Biochemist: The starting design is an 85-residue minibinder: SEEMARRVREALDREFPIFFKKAKKMNSEEEINKLAFQTLSKVFQEFKNAPGITPEEVVDLAEDYFEKVSHDIHELVDGVRRRNQ

Its target is an FHA domain-containing protein from Pseudomonadota, possibly just one domain of it: MTQPRATLQAMTPEAEQASGTQSIPINNLPFRVGREARLGMDKGNLVIKERRKLDHSPNNDIYLIDHGKPLNISREHFLIEKDGNGGYKLVDRGSACGTQVGNNSVGGRDQGGDCPLLPGTVIIIGTPSSPYIYKFTIED

Modelled complex:
């Protein structure tokens, strides 16, 4: 007997680069998604960090690297959780640029929000033109 | 300290409207984004050695602000892309 497995599947090269993998397993719920910090300090100057770094603040289950200028991904962007009826929902955690969940726009300008999340739904992290595109899938 | 963190945020709130006024006149995505980073760097340089805050805390506040303004910068960049098509 095989348990269903939820994943986020990268749909663009930019998404794959941001996560470092094409398939992100969702092993726990709620599953928190956000970016690594991009600013750092070197020799007394503010710099942009270009390498993947183990940045565990804020609290995320996966840390994406947003290589964009401007950024699309917030450090606390969204989470996926069970909706109490056996389904899933996506909760925008007050992201700056919002989250596109299928045909729904959620969050943006720190407003947050949530909506249902069905298997097969495409998630765009950021503005509608963001290249960070994932598909929420349930695999048997 | 919370007092010094407030002053850093106030400096960012002073500097970014100036950035936006300049950036609206620009026609290069690269230059807009360079100016945004220079604006963050200016505030970082002002506060990195201030009493009551660490340089790491100033970086973190700059990070928050960089994220906060990204939606507005996307609107500028989208405008440039439309003008240059």
């Amino acid at each position: 007997m095989t348990q269903p497995r939820a994943t986020l599947q990268a749909m663009t090269p930019e998404a794959e680069q941001a996560s470092g993998t094409q398939s992100i397993p969702i092993n726990n719920l709620p599953f928190r998604v956000g970016r690594e910090a991009r600013l750092g300090m070197d020799k007394g100057n503010l710099v942009i960090k270009e390498r993947r770094k183990l940045d565990h603040s804020p609290n995320n289950d996966i840390y994406l690297i947003d290589h964009g200028k401007p950024l699309n991904i917030s450090r606390e962007h969204f989470l996926i959780e069970k909706d109490g009826n056996g389904g899933y929902k996506l909760v925008d955690r007050g992201s700056a640029c919002g989250t596109q969940v299928g045909n729904n726009s959620v969050g943006g300008r720190d407003q947050g929000g949530d909506c249902p999340l069905l298997p097969g739904t495409v998630i765009i992290i950021g503005t509608p033109s963001s290249p960070y595109i994932y598909k929420f899938t349930i695999e048997d | 300290s919370e007092e010094m963190a407030r002053r850093v945020r106030e400096a960012l709130d002073r500097e970014f409207p100036i950035f936006f006024k300049k950036a609206k006149k620009m026609n290069s995505e690269e230059e807009i984004n360079k100016l945004a980073f220079q604006t963050l760097s200016k505030v970082f340089q002002e506060f990195k050695n201030a009493p009551g805050i660490t340089p790491e805390e100033v970086v973190d506040l700059a990070e928050d602000y960089f994220e906060k303004v990204s939606h507005d910068i996307h609107e500028l960049v989208d405008g440039v892309r439309r003008r240059n098509q």

How does the binder sit?

Structural biologist: Its helix 2 lies mainly against the target's strands from Leu39 to Ile48, while helix 3 runs past target Arg35 and Arg75 to the loops bearing Pro70 and Arg109. All structures and binding effects here are computed, with nothing measured. Each mutant is built on, and compared with, the best design so far, the incumbent.

Biochemist: Binder Pro55 touches target Met41, and binder Glu63 pairs with target Arg35 and hydrogen-bonds to the backbone of Arg38 and Leu39. Tell me plainly whether Pro55Met with Glu63Tyr helps or harms binding.

Structural biologist: It harms predicted binding badly, leaving no reliable pose. Tyrosine probably cannot replace a carboxylate held by both arginine and backbone, though either edit could contribute.

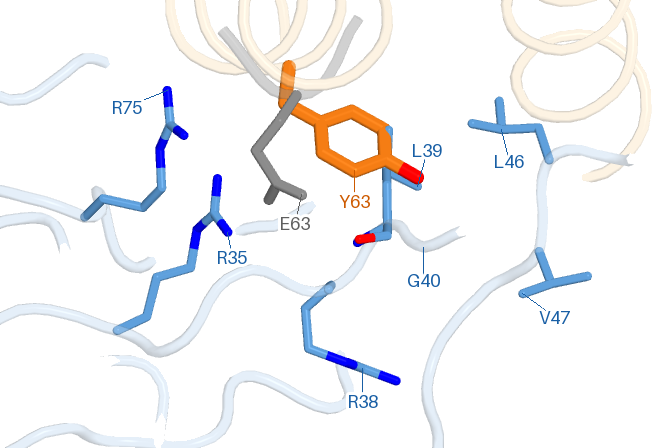
Glu63Tyr is overlaid on the earlier pose near target Arg35, Arg38 and Leu39, with the old side chain gray, the new orange and the target's residues blue. Dashes in these pictures mark polar contacts in a single prediction; the description keeps to bonds found in a majority of the models.

Biochemist: Binder Glu56 also touches target Met41. Does Glu56Arg with Glu63Arg raise, lower or preserve binding?

Structural biologist: It lowers it sharply in the prediction, and the binder cannot be placed with confidence. Two charge reversals plausibly clash with this arginine-rich surface.

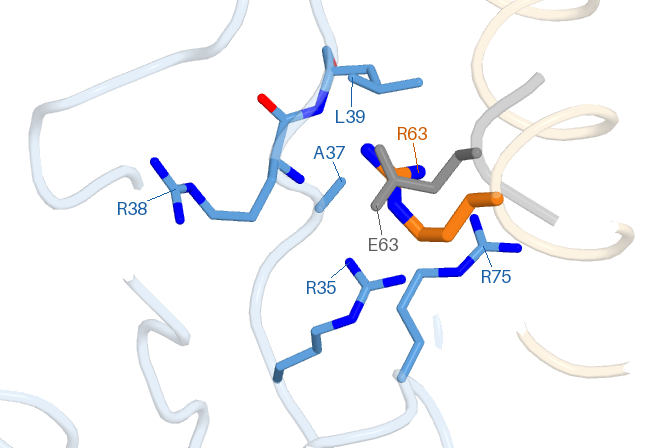
Glu63Arg is overlaid on the earlier pose beside target Arg35, Arg38 and Arg75.

Biochemist: Binder Asn33 hydrogen-bonds to the target's Lys69 backbone, and binder Val77 grazes target Pro70. Do Asn33Phe and Val77Ile make a weaker binder?

Structural biologist: A stronger one, in fact, by prediction, so this becomes the incumbent. Phe33 rests against target Ile48, Lys69 and Pro70, while Ile77 still only grazes that proline. Added nonpolar contact may outweigh the lost hydrogen bond and a lost salt bridge between binder Asp60 and target Arg75, but neither edit is tested alone.

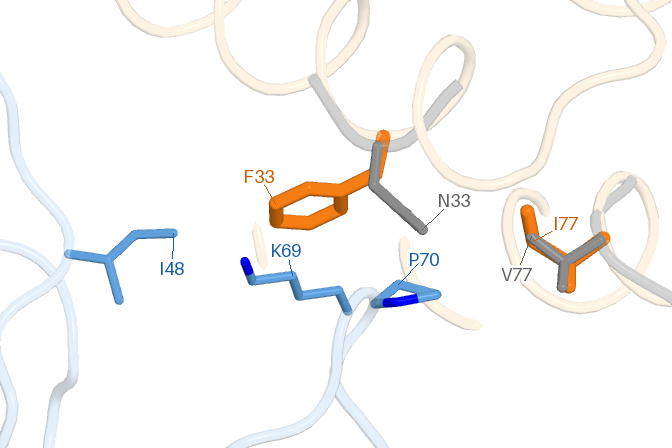
Asn33Phe and Val77Ile appear with target Ile48, Lys69 and Pro70.

Biochemist: Binder Ser70 hydrogen-bonds to the target's Leu71 backbone, and binder His71 contacts target Ala96, Cys97 and Arg109. Is the Ser70Ala, His71Ala mutant stronger?

Structural biologist: No, it's predicted to be weaker. The alanines still touch target Leu71 and Arg109, but the hydrogen bonds from both positions go, as does contact with target Ala96 and Cys97. Trimming both neighbours may loosen the local fit.

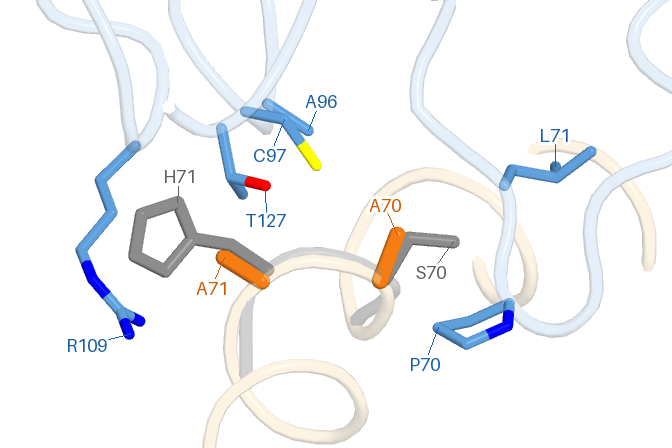
Ser70Ala and His71Ala are shown with target Leu71, Ala96, Cys97 and Arg109.

Biochemist: Binder Leu40 brushes target Leu39 and Leu46, and binder Asp60 now pairs with target Arg52. Do Leu40Phe and Asp60Asn help or harm?

Structural biologist: They harm modelled binding. Phe40 only skims target Leu46, and Asn60 scarcely reaches target Arg75. The likely cost is a salt bridge given up for little new packing.

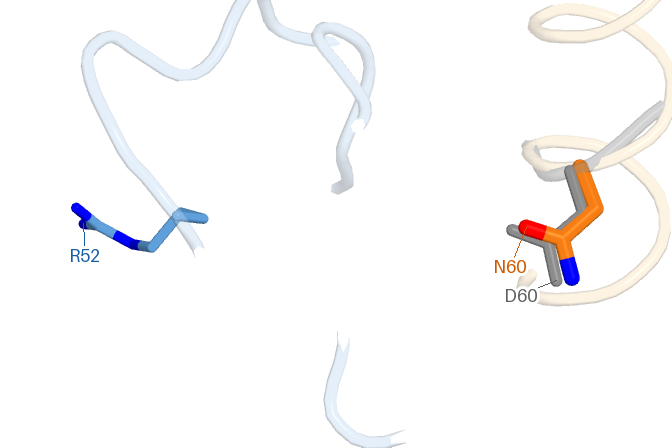
Asp60Asn is drawn beside target Arg52.

Biochemist: Binder Phe44 lies against target Met41, Asn45 and Leu46, and binder Phe33 against target Ile48, Lys69 and Pro70. Indicate what Phe33Leu with Phe44Ile does to binding.

Structural biologist: It lowers predicted binding greatly, and no trustworthy pose emerges. Smaller, branched side chains may fail to cover what the rings cover, though I can't divide the blame.

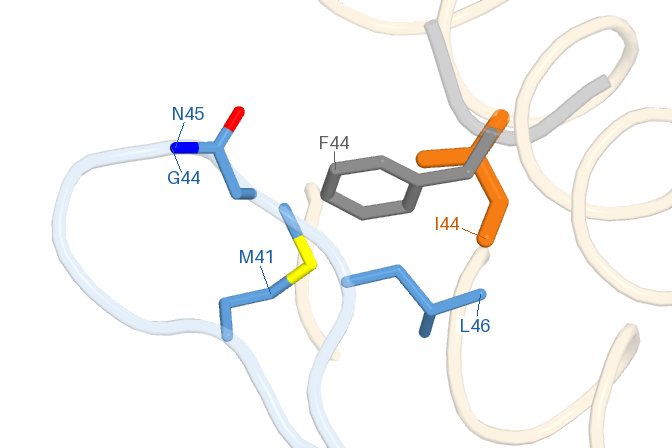
Phe44Ile appears with target Met41, Gly44, Asn45 and Leu46.

Biochemist: Lys48, in a binder loop, hydrogen-bonds to the target's Gly44 backbone, and binder Asp64 pairs with target Arg75. I wonder whether Lys48Glu with Asp64Asn weakens binding.

Structural biologist: Yes, it's expected to be weaker. Glu48 hardly meets target Gly44, presumably because it cannot donate a hydrogen bond to the carbonyl. Asn64 hydrogen-bonds to target Arg75 but lacks the complementary charge.

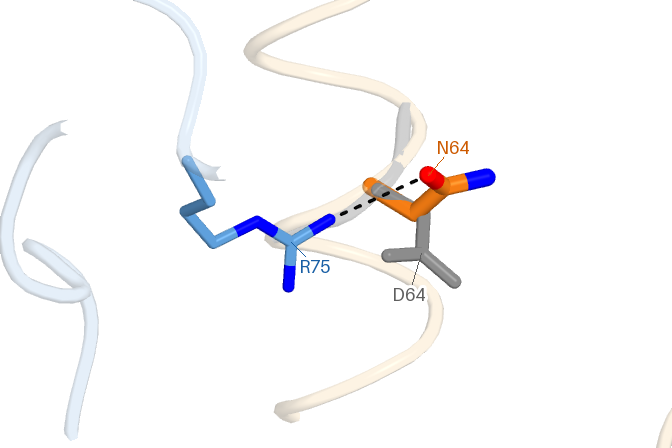
Asp64Asn is shown beside target Arg75.

Biochemist: Take Pro55Arg with Glu63Leu, again replacing the residues on target Met41 and Arg35. Is that mutant stronger?

Structural biologist: No, it's computed to be far weaker, without a dependable pose. Leucine can make none of the glutamate's polar bonds, which probably matters, although the new arginine may also hurt.

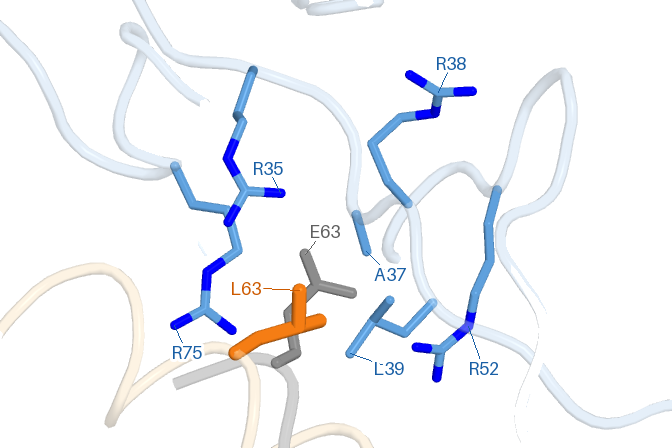
Glu63Leu is overlaid on the earlier pose near target Arg35, Arg38, Leu39 and Arg75.

Biochemist: Binder Glu67 bridges target Arg35 and Arg75 and hydrogen-bonds to Ser74; binder Asp64 shares that Arg75. Plainly, do Asp64Asn and Glu67Asp help or harm?

Structural biologist: They do severe harm in the prediction. The shorter Asp67 keeps its pairing with target Arg35 but loses the Ser74 hydrogen bond and the Arg75 salt bridge, while Asn64 offers that arginine only a hydrogen bond. Depriving it of both acidic partners is the likely cause.

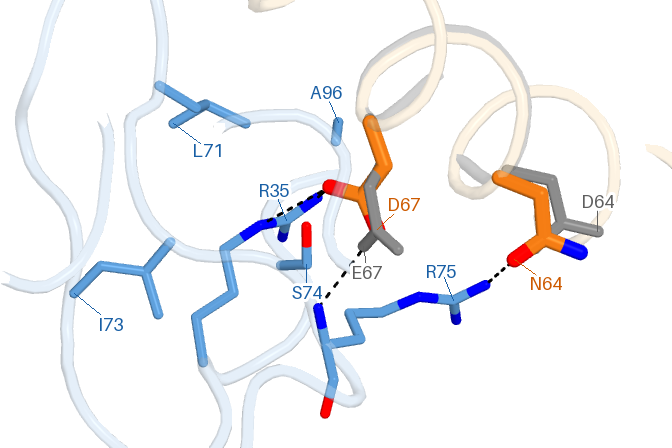
Glu67Asp and Asp64Asn appear with target Arg35, Ser74 and Arg75.

Biochemist: Binder Ile73 rests on target Pro70, which binder Ile77 just brushes. Do Ile73Tyr and Ile77Arg raise, lower or preserve binding?

Structural biologist: They roughly preserve predicted binding, and the incumbent stays. Both new side chains lie against target Pro70, while binder Phe33 loses it. This edge seems tolerant of different chemistries.

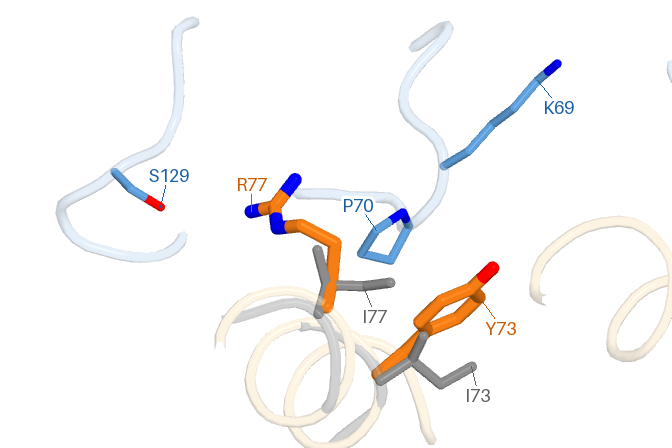
Ile73Tyr and Ile77Arg are drawn with target Lys69, Pro70 and Ser129.

Biochemist: Binder Glu63 holds target Arg35 and the nearby backbone, and binder Ser70 holds target Leu71. Might Glu63Asp with Ser70Thr make a weaker binder?

Structural biologist: Yes, weaker as modelled. Both keep those bonds, but Asp63 no longer leans on target Arg75, and binder Glu67 loses its salt bridge there, though binder Asp60 gains one. A shorter acid or a branched threonine may nudge the helix out of its best alignment.

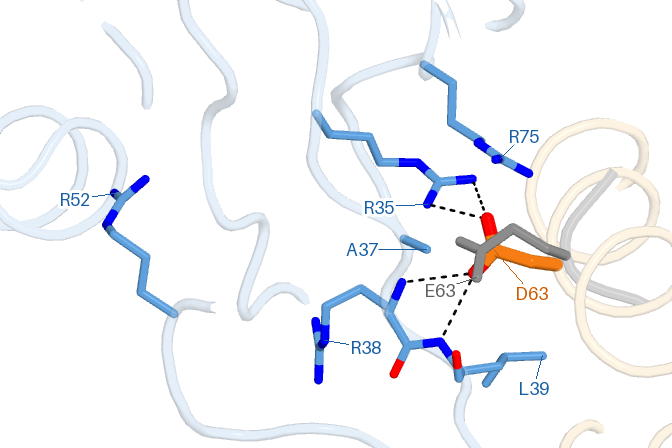
Glu63Asp is shown among target Arg35, Arg38, Leu39 and Arg75.

Biochemist: Binder Val59 nestles against target Leu39, Gly40 and Leu46, and binder Phe66 against target Leu39 and Leu71. Is the Val59Ala, Phe66Leu mutant stronger?

Structural biologist: No, it's predicted to be much weaker. Leu66 keeps both partners, whereas Ala59 touches only target Met41, and binder Glu67 loses its salt bridge to target Arg75. I suspect the missing valine packing, though it isn't isolated.

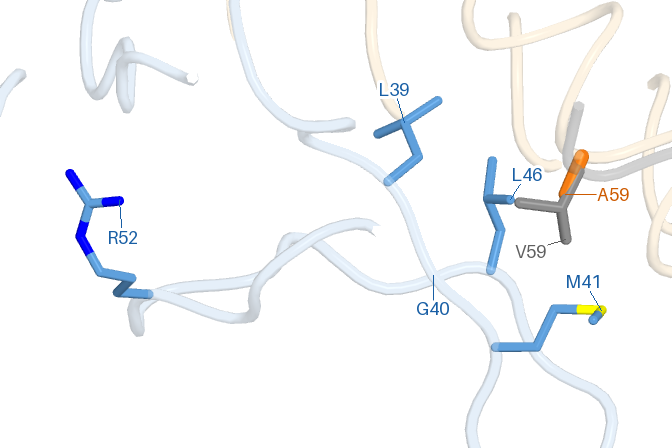
Val59Ala appears with target Leu39, Gly40, Met41 and Leu46.

Biochemist: Binder His74 touches target Pro70 and Thr127 and hydrogen-bonds to Asn72 and the Leu71 backbone. Does His74Asn help or harm alongside His71Ala, at the target's Ala96, Cys97 and Arg109 patch?

Structural biologist: Neither, really, by prediction, so the incumbent remains. Asn74 keeps both hydrogen bonds, suggesting that an amide can stand in for the ring. Ala71 touches only target Arg109, so that histidine looks dispensable here, and the earlier double-alanine loss may owe more to Ser70Ala.

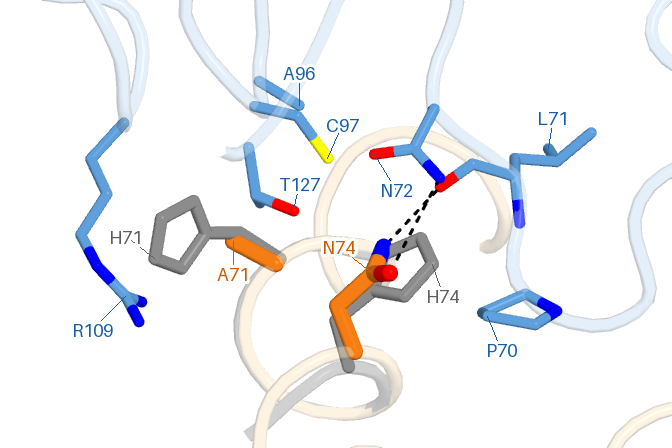
His74Asn and His71Ala are shown with target Pro70, Leu71, Asn72 and Arg109.

Biochemist: Binder Glu75 pairs with target Arg109, and binder Asp78 skims target Ser129. Indicate whether Glu75His with Asp78Glu raises, lowers or preserves binding.

Structural biologist: It more or less preserves computed binding and isn't carried forward. Neither new residue keeps a steady hold on the target, so that peripheral salt bridge probably contributes little.

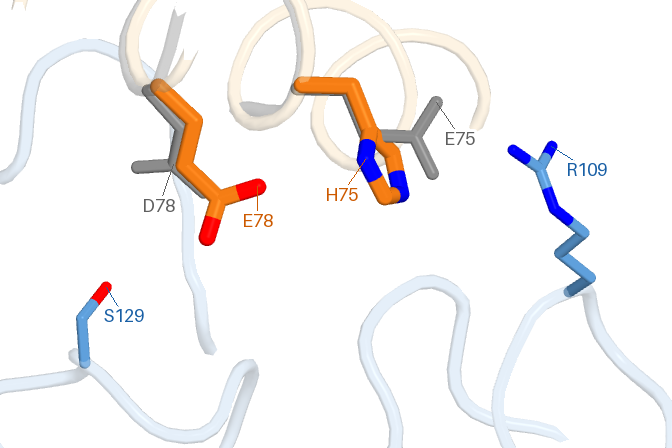
Glu75His and Asp78Glu are drawn with target Arg109 and Ser129.

Biochemist: What about Phe44Tyr with Glu63Arg, replacing the ring on target Met41, Asn45 and Leu46 and the acid on target Arg35? Is that weaker?

Structural biologist: Yes, far weaker in the prediction, and the pose shifts. Tyr44 hydrogen-bonds to the target's Gly44 backbone but leaves Met41. Arg63 has no salt bridge and sits close to target Arg38, so repulsion plausibly contributes.

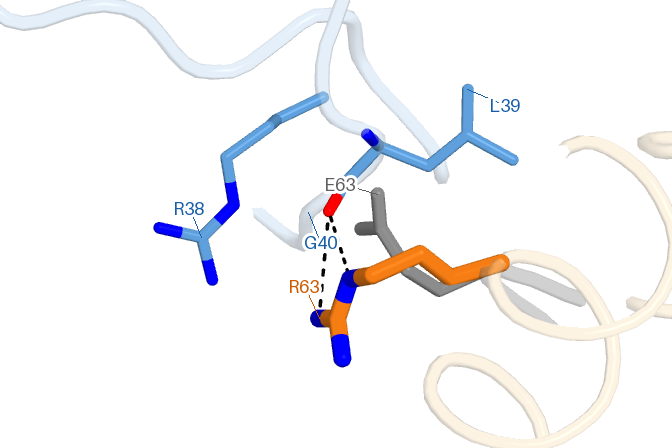
Glu63Arg appears near target Arg38, Leu39 and Gly40, with the earlier binder overlaid on the mutant's pose.

Biochemist: Lys48Ile and Asp64Leu replace the partners of target Gly44 and Arg75. Is this mutant stronger?

Structural biologist: No, it's modelled as far weaker, in a different pose. The binder's Ile48 now meets target Glu36 and Ile65, with a backbone hydrogen bond to Arg52, while binder Leu64 has no stable contact. The two polar links may help set the original orientation.

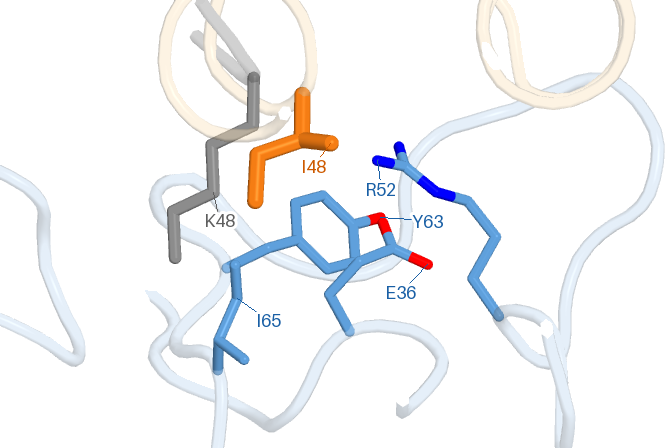
Lys48Ile appears near target Glu36, Arg52, Tyr63 and Ile65, with the earlier binder overlaid on the mutant's pose.

Biochemist: Binder Phe66 spans target Leu39 and Leu71, and binder His74 bonds to target Leu71 and Asn72. Tell me whether Phe66Ala with His74Asn helps or harms.

Structural biologist: It helps predicted binding and becomes the incumbent. Ala66 hardly reaches target Leu71, Asn74 retains both hydrogen bonds, and binder Asp78 gains one to target Ser129, while binder Glu67 and Ser70 each lose one. Those contacts don't readily explain the gain. Less bulk might let the helix settle, but neither edit earns sole credit.

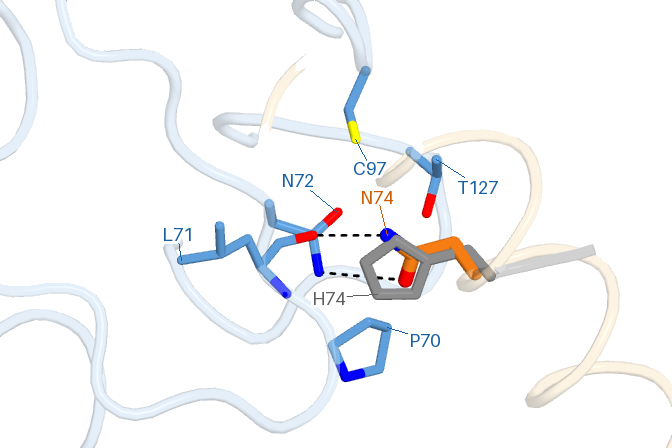
His74Asn is shown with target Pro70, Leu71, Asn72 and Thr127.

Biochemist: Which design is best overall?

Structural biologist: That one, carrying Asn33Phe, Phe66Ala, His74Asn and Val77Ile. It has a confidently modelled interface and is predicted to bind far better than the start: SEEMARRVREALDREFPIFFKKAKKMNSEEEIFKLAFQTLSKVFQEFKNAPGITPEEVVDLAEDYAEKVSHDINELIDGVRRRNQ

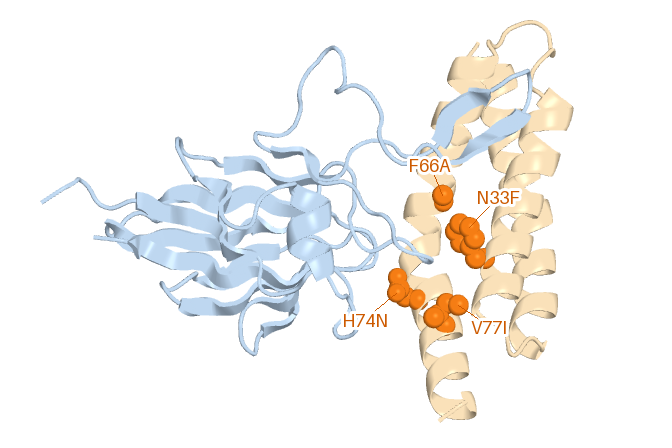
The final complex shows the target in pale blue and the binder in pale orange, with side chains that differ from the start as orange spheres.

Biochemist: So what does this target want from a binder?

Structural biologist: With edits always paired, individual roles are inferences. The predictions favor an acidic cluster on helix 3: Glu63, Asp64 and Glu67 facing target Arg35 and Arg75, with both glutamates at full length. They also favor nonpolar cover for the target's strands, from binder Phe33, Phe44 and Val59. Binder Phe37 sits there too, but goes untested.

Around that core, they favor binder Lys48 as a donor to target Gly44, a small serine at binder position 70, and asparagine or histidine at 74 for the target's Leu71 and Asn72. Binder position 66 can be small, and 71, 73, 75, 77 and 78 appear more forgiving. They disfavor shortening, neutralizing or reversing the central acids, and shrinking the side chains that cover target Leu46.